# Fitting a nanobody to a DUF3850 protein

How do flexible loops cover a greasy surface while still satisfying the polar groups along its edge? That is the problem posed by the DUF3850 domain-containing protein from Rosenbergiella, where a helix and neighbouring strands offer hydrophobic side chains alongside charged ones. All structures and binding outcomes here come from computation, and none from measurement.

Target: MAVIHELKINPEYFVEVKDGRKKAELRKADREFLRGDYLLLREWNGYRFDRQLPVKVTHILPVRDFIPGGDDWVIMSFRMVTLDDISEIISAKVNDAGESL

Starting nanobody: QVKLEESGGGLVQAGGSLRLSCAASERLDILYAIAWFRQAPGAEREFVAVIGWGSGSTYYADSVKGRFTISRDNAKVTVYLQMNNLKREDTAVYFCAVENLFTSRLNRGEPDYWGQGTQVTVSS

Numbering runs sequentially along each chain, without an antibody scheme. At the start, binder Phe102, in the CDR3 loop, sits among the target's Ile4, Tyr38, Leu40, Pro54, Val81, Ile86 and Ile89. CDR2 lies along the target helix, with CDR1 to one side.

Mutations are always the binder's, and the partners they touch are the target's. Each variant is built on the running best and compared with it; only an improvement is carried forward.

## CDR2 and CDR3 against the target

Ser55 in CDR2 rests on target Ile86, while Leu106 in CDR3 has no steady partner. Is predicted binding stronger or weaker with Ser55Tyr/Leu106Phe?

Prediction: Weaker. The variant finds no reliable pose. Either ring may be too bulky for its position.

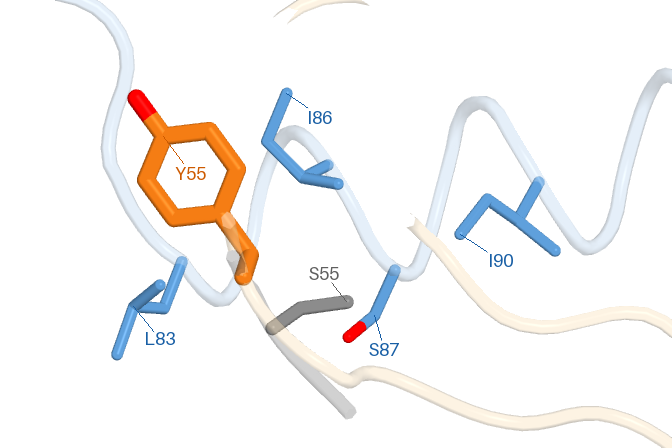
Ser55Tyr near target Leu83, Ile86, Ser87 and Ile90, with the old side chain gray, the new one orange and target residues blue. Each close-up shows one of several predicted models, with close polar atoms joined by dashes; the text follows the consensus of the predictions, so the two can differ.

Gly54 in CDR2 grazes target Leu83, and Gly109 in CDR3 makes no lasting contact. What affinity change is expected from Gly54Leu/Gly109Ile?

Prediction: An increase, giving a new running best. Leu54 still only grazes, but Ile109 packs on Lys93. Binder Arg105 gains a backbone hydrogen bond to Lys93, and Leu106 reaches Ile4. Covering the lysine's hydrocarbon stem may help, though neither mutation is tested alone.

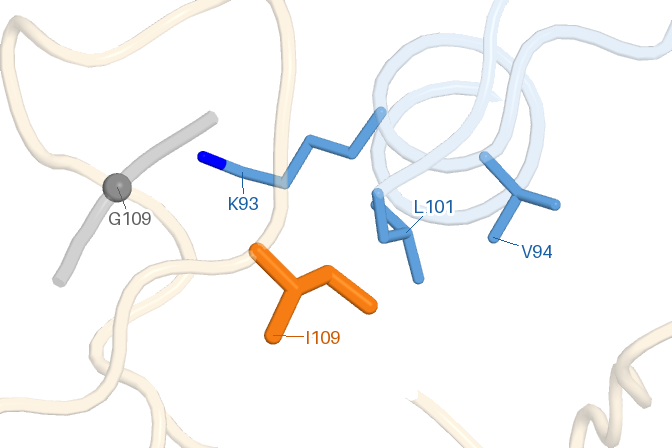
Gly109Ile in an overlay, with target Lys93 and Val94.

Gly52 in CDR2 brushes target Ile90, and Phe102 fills the hydrophobic patch. Does Gly52Ser/Phe102Leu help, hurt or leave predicted binding alone?

Prediction: It hurts badly, leaving no dependable pose. Leucine probably cannot span what the ring covers, and serine may also crowd the helix.

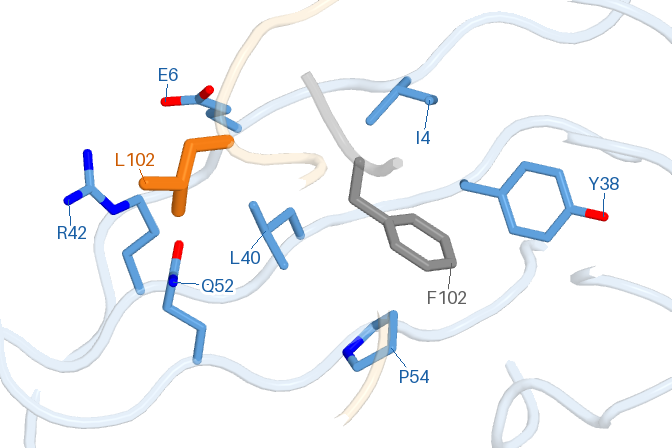
Phe102Leu in an overlay, with target Ile4, Tyr38, Leu40 and Pro54.

In CDR3, Ser104 lightly touches target Ile4 and Glu6, and Arg108 skims Lys93. Keep or toss Ser104Ile/Arg108Phe, on predicted binding?

Prediction: Toss; binding worsens and the pose becomes uncertain. Hydrophobic side chains may suit this partly charged rim poorly.

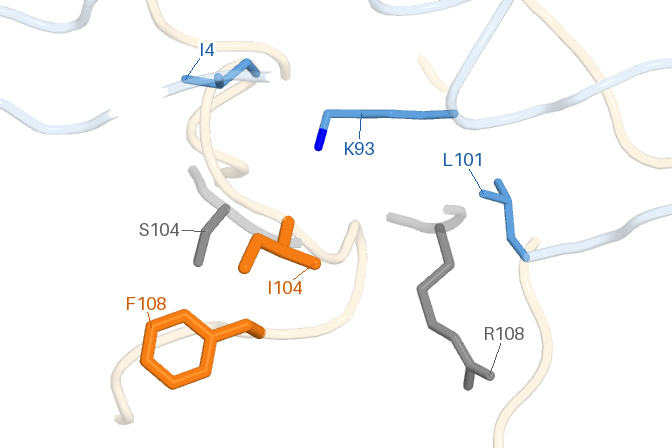
Ser104Ile/Arg108Phe in an overlay, with target Ile4 and Lys93.

## CDR1 and the edges of the site

Leu31 in CDR1 lies on target Gln52 and Pro54, while Asn107 in CDR3 just reaches Lys93. Stronger or weaker modelled binding for Leu31Met/Asn107Arg?

Prediction: Stronger, and both mutations join the running best. Met31 keeps the same partners, and Arg107 lightly touches Lys93, Asp96 and Ala97. Positive charge near Asp96 could contribute, as could methionine's flexibility.

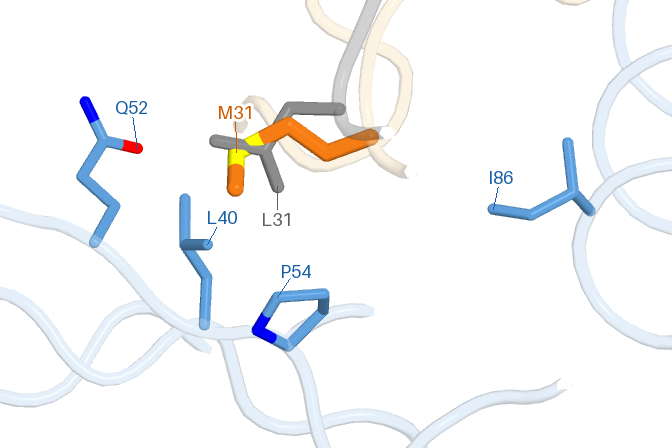
Leu31Met beside target Gln52 and Pro54.

Met31 now covers target Gln52 and Pro54, and Arg108 leans on Ala97. How should affinity change with Met31Gln/Arg108Glu?

Prediction: A decrease. Gln31 only skims its partners, and Glu108 leaves Ala97 for a faint touch on Lys93. A polar amide probably covers proline less well, and glutamate may be unwelcome near Asp96.

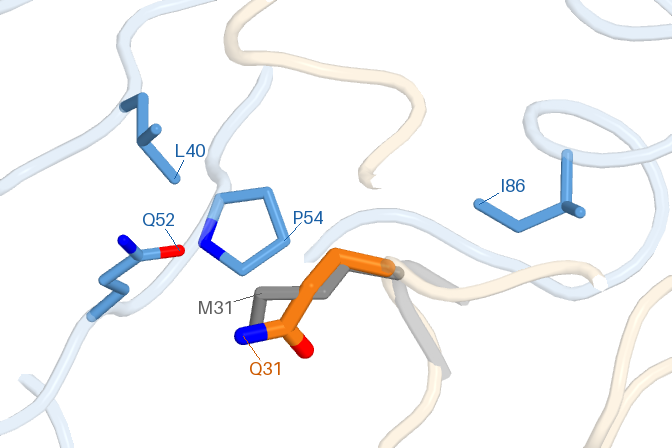
Met31Gln beside target Gln52 and Pro54.

Ile30 in CDR1 packs on target Val81, Leu83 and Ile86. Tyr59 in CDR2 hydrogen-bonds to the Ser87 backbone and lies across Ile90, Ser91 and Val94. How does Ile30Asp/Tyr59Phe rate for predicted binding: helpful, harmful or neutral?

Prediction: Very harmful. Asp30 keeps only a slight touch on Ile86, and Phe59 retains the packing without the hydrogen bond. Binder Val50 gains contact with Ile90, but Met31, Ser55 and Leu101 each lose some packing. Both the charge on a greasy surface and the missing hydroxyl are plausible costs.

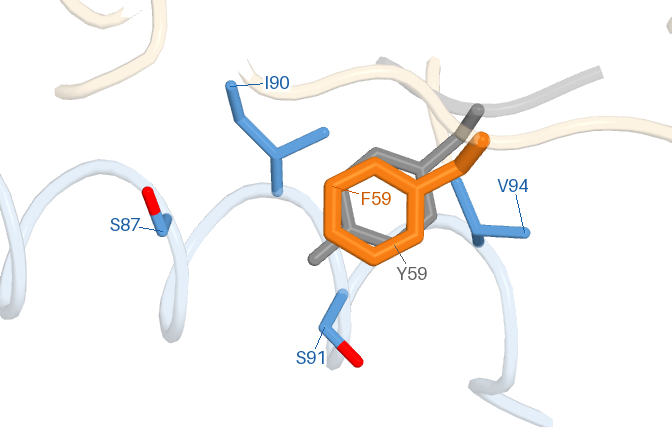
Tyr59Phe with target Ser87, Ile90, Ser91 and Val94.

## The helix around Ile90

Gly52 sits close to target Ile90. In CDR3, Leu101 packs on Ile86, Ile89, Ile90 and Lys93, and Ile109 on Lys93. Would predicted binding have us keep or toss Gly52Val/Leu101Gly/Ile109Tyr?

Prediction: Toss; binding is far worse, with no settled pose. Glycine at 101 likely leaves a hydrophobic gap, although either larger side chain could also interfere.

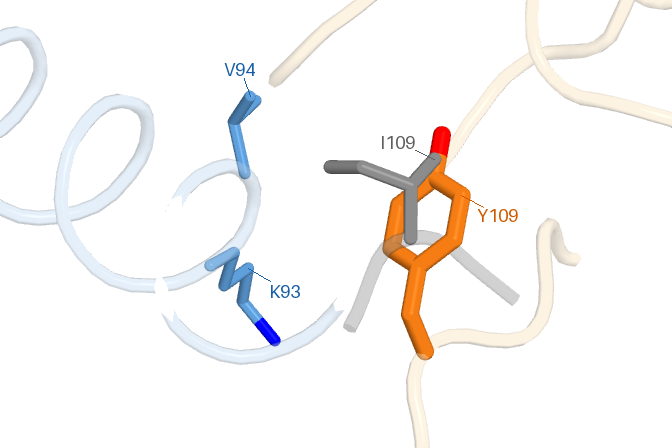
Ile109Tyr in an overlay, with target Lys93 and Val94.

Ser55 contacts target Leu83 and Ile86, Tyr59 holds the Ser87 backbone, and Asn100 in CDR3 brushes Leu40 and Gln52. Is Ser55Asn/Tyr59Gln/Asn100Leu computed to bind more strongly or more weakly?

Prediction: Much more weakly, and no convincing pose emerges. Glutamine can hydrogen-bond but has no ring to lay on the helix, one possible cause among the three changes.

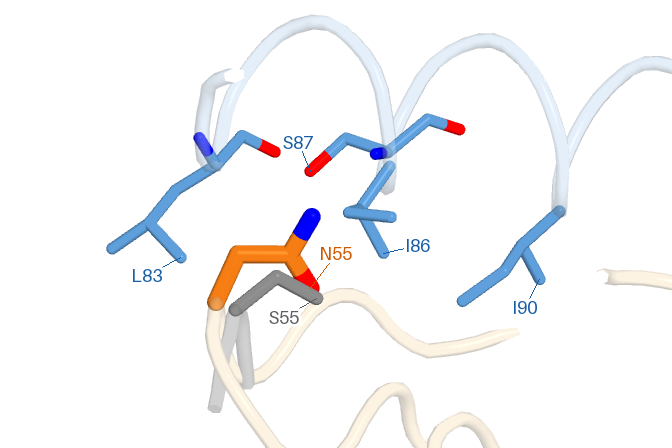
Ser55Asn in an overlay, with target Leu83, Ile86 and Ser87.

Tyr59 and Leu101 both pack on target Ile90, and Arg105 in CDR3 makes a backbone hydrogen bond to Lys93. What is the expected effect of Tyr59Trp/Leu101Phe/Arg105Glu on affinity?

Prediction: A large decrease, without a reliable pose. Bigger rings may overfill the space against the helix, and the charge reversal could add to the cost.

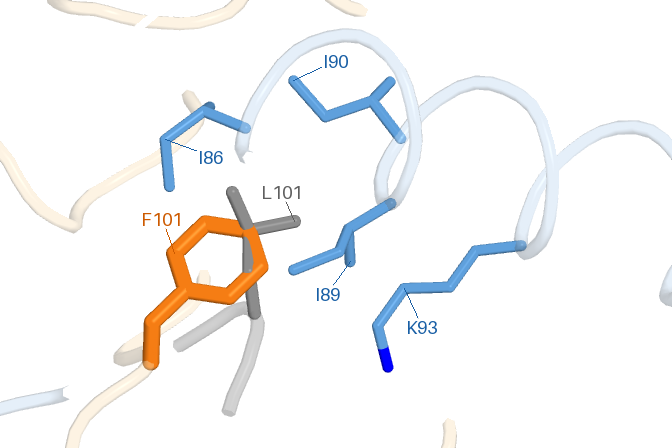
Leu101Phe in an overlay, with target Ile86, Ile89, Ile90 and Lys93.

## The strands and adjoining loop

Leu54 grazes target Leu83, while Asn100 grazes Leu40 and Gln52. Does Leu54Phe/Asn100Tyr help, hurt or make no difference in the model?

Prediction: It hurts greatly. Phe54 still only grazes Leu83, Tyr100 gains a hydrogen bond to Gln52, and binder Leu106 leaves Ile4. These contacts do not explain so large a drop.

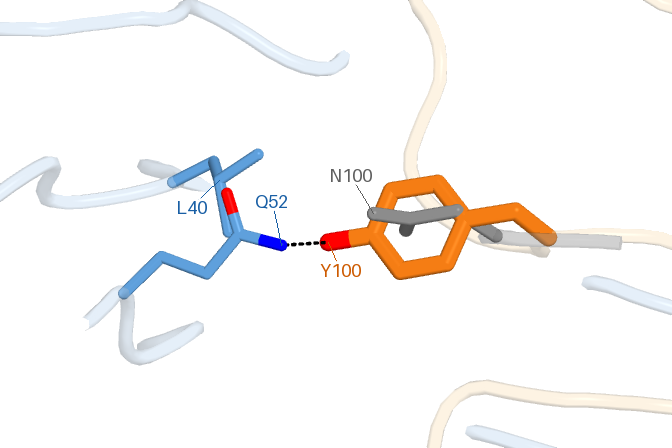
Asn100Tyr beside target Leu40 and Gln52.

Ile30 covers target Val81, Leu83 and Ile86. Ser104 now makes a backbone hydrogen bond with Glu6, and Leu106 rests on Ile4. Keep or toss Ile30Phe/Ser104Tyr/Leu106Tyr, going by computed binding?

Prediction: Toss; binding worsens. Phe30 trades Leu83 for Pro54. The tyrosines lose the hydrogen bond and the packing, merely brushing Lys93 and, for Tyr104, Ile4. The rings may be too large to settle here.

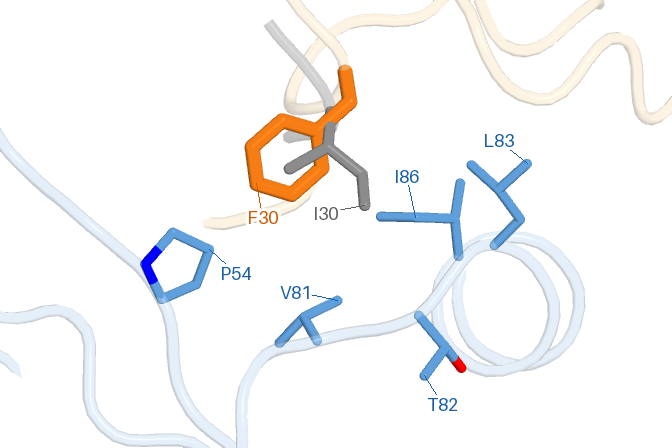
Ile30Phe with target Pro54, Val81, Leu83 and Ile86.

Tyr59 lies along the target helix from Ser87 to Val94, and Asn100 is just within reach of Leu40 and Gln52. Stronger or weaker predicted binding for Tyr59Arg/Asn100Val?

Prediction: Far weaker, with the pose unresolved. Every replacement of Tyr59 so far accompanies a large drop, suggesting that ring and hydroxyl work together, though other mutations always come along.

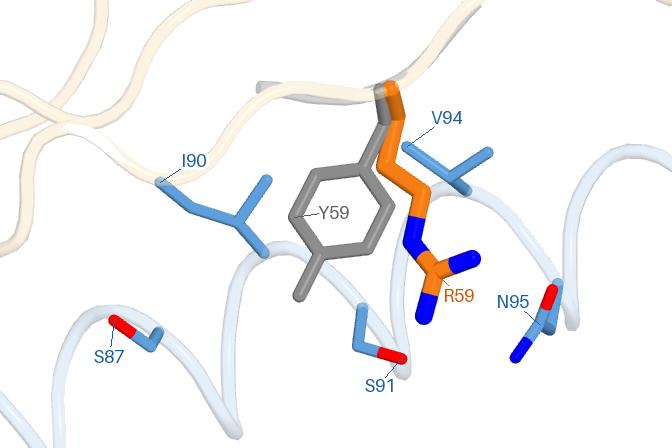
Tyr59Arg in an overlay, with target Ser87, Ile90, Ser91 and Val94.

Phe102 occupies the patch between the target's strands and helix, while Arg107 skims Lys93, Asp96 and Ala97. What affinity change should we expect from Phe102Tyr/Arg107Met?

Prediction: A steep decrease, and no trustworthy pose. Burying a hydroxyl among hydrocarbons is probably costly, and methionine also removes the positive charge near Asp96.

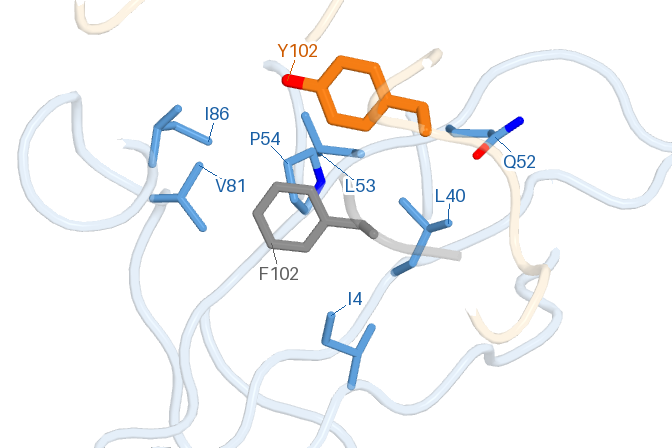
Phe102Tyr in an overlay, with target Ile4, Leu40, Pro54, Val81 and Ile86.

## Along the helix from Leu83 to Lys93

Leu54 is in slight contact with target Leu83, and Glu99 in CDR3 forms a salt bridge with Lys93. For modelled binding, is Leu54Glu/Glu99Gly helpful, harmful or neutral?

Prediction: Very harmful. Glu54 still grazes Leu83, while Gly99 has no steady partner. The lost bridge, a looser CDR3 and a charge beside leucine are all possible causes.

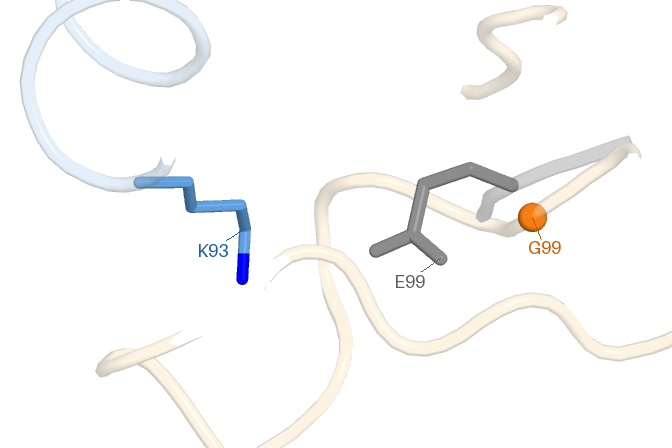
Glu99Gly near target Lys93.

Thr58 in CDR2 has no lasting contact, and Ile109 packs on target Lys93. Does predicted binding say keep or toss Thr58Ala/Ile109Thr?

Prediction: Keep; binding improves, making this the running best. Neither new residue holds a contact. Binder Ile30 gains Thr82, but Leu106 leaves Ile4 and the Glu99 salt bridge disappears. The contacts do not account for the gain, and they suggest that the bridge is not indispensable.

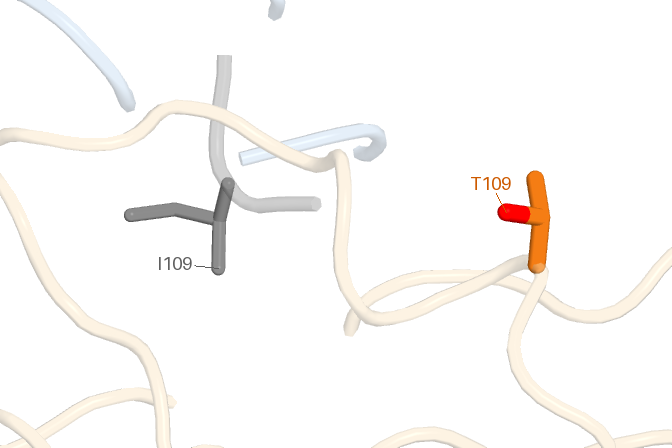
Ile109Thr in an overlay, with no target residue close enough to draw.

Ile30 now spans target Val81, Thr82, Leu83 and Ile86, with Ser55 against Leu83 and Ile86. Is modelled binding stronger or weaker for Ile30Trp/Ser55Leu?

Prediction: Much weaker, with no clear pose. Both side chains grow toward the same surface, so crowding is a reasonable guess.

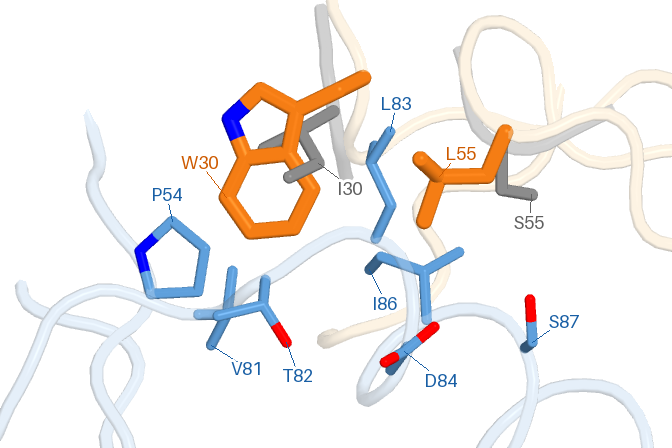
Ile30Trp/Ser55Leu in an overlay, with target Val81, Thr82, Leu83 and Ile86.

Ile34 in CDR1, like Leu106 and Thr109 in CDR3, has no steady partner. What is the expected affinity change for Ile34Leu/Leu106Ser/Thr109Ile?

Prediction: An increase, and the running best takes all three. Leu34 stays out of contact, and binder Ile30 leaves Thr82. Target Lys93 gains backbone hydrogen bonds with Ser106 and Arg108, packing from Ile109, and its salt bridge with Glu99, while binder Leu101 regains Ile89. A small residue at 106 may let CDR3 close around the lysine, though no mutation is isolated.

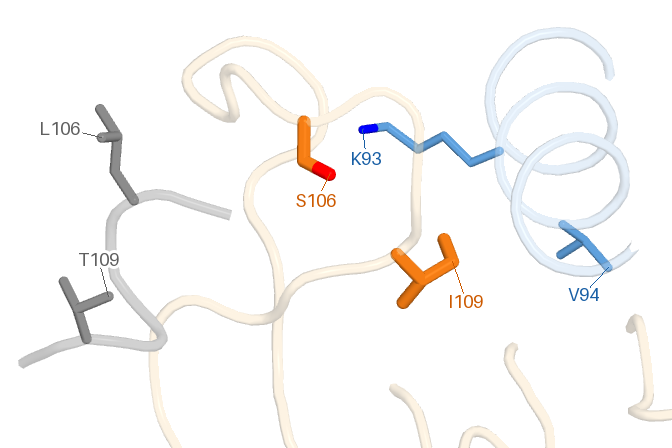
Leu106Ser/Thr109Ile in an overlay, with target Lys93 and Val94.

Ile51 in CDR2 brushes target Ile90, Phe102 fills the hydrophobic patch, and Ile109 lies on Lys93. Does Ile51Asp/Phe102Leu/Ile109Lys help, hurt or leave predicted binding unchanged?

Prediction: It hurts severely, and no firm pose remains. Leucine at 102 again accompanies a large loss. Aspartate could also disturb the nanobody's core, and Lys109 could repel target Lys93.

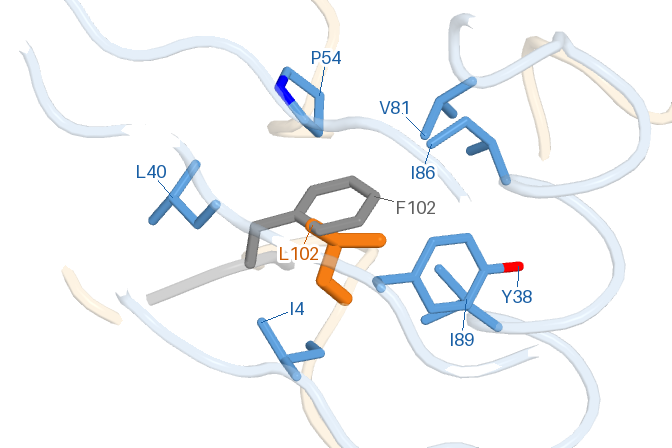
Phe102Leu in an overlay, with target Ile4, Tyr38, Leu40, Val81 and Ile89.

## The whole interface

The best design overall is the Ile34Leu/Leu106Ser/Thr109Ile variant, which has a confidently modelled interface and is predicted to bind far better than the start. Relative to the start, it carries Leu31Met/Ile34Leu/Gly54Leu/Thr58Ala/Leu106Ser/Asn107Arg/Gly109Ile.

Final nanobody: QVKLEESGGGLVQAGGSLRLSCAASERLDIMYALAWFRQAPGAEREFVAVIGWLSGSAYYADSVKGRFTISRDNAKVTVYLQMNNLKREDTAVYFCAVENLFTSRSRRIEPDYWGQGTQVTVSS

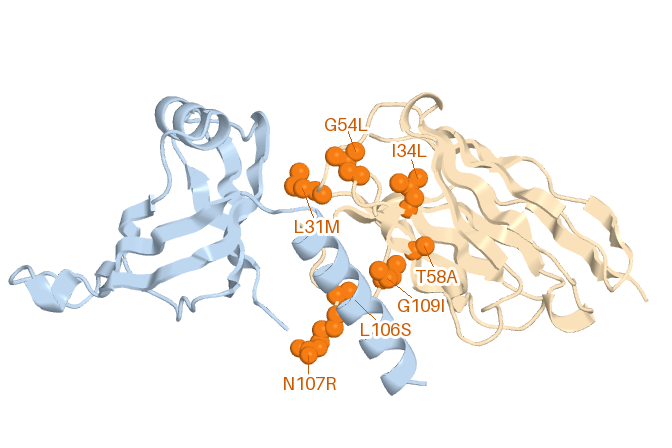
The final complex, with the target pale blue, the binder pale orange and side chains that differ from the start as orange spheres.

So what does this target want? Mutations always come in groups, so each preference is an inference. The predictions favor a closely fitted hydrophobic centre on the binder: Phe102 between strands and helix, Leu101 against the helical isoleucines, and medium-sized hydrophobic residues at 30 and 31. In CDR2 they favor Tyr59, with both ring and hydroxyl, small residues at 52 and 55, and Ser57 hydrogen-bonded to target Ser87.

At the rim, the predictions favor a CDR3 that surrounds target Lys93, with charge from Glu99, hydrogen bonds from Ser104 and through the backbone at 106 and 108, and packing from Ile109, although the bridge and that packing can be given up. Binder Arg107 completes the edge with a salt bridge to target Asp96. The predictions disfavor charge or hydroxyls in the hydrophobic centre, shrinking the side chains at 101 or 102, and adding aromatic bulk around the edges.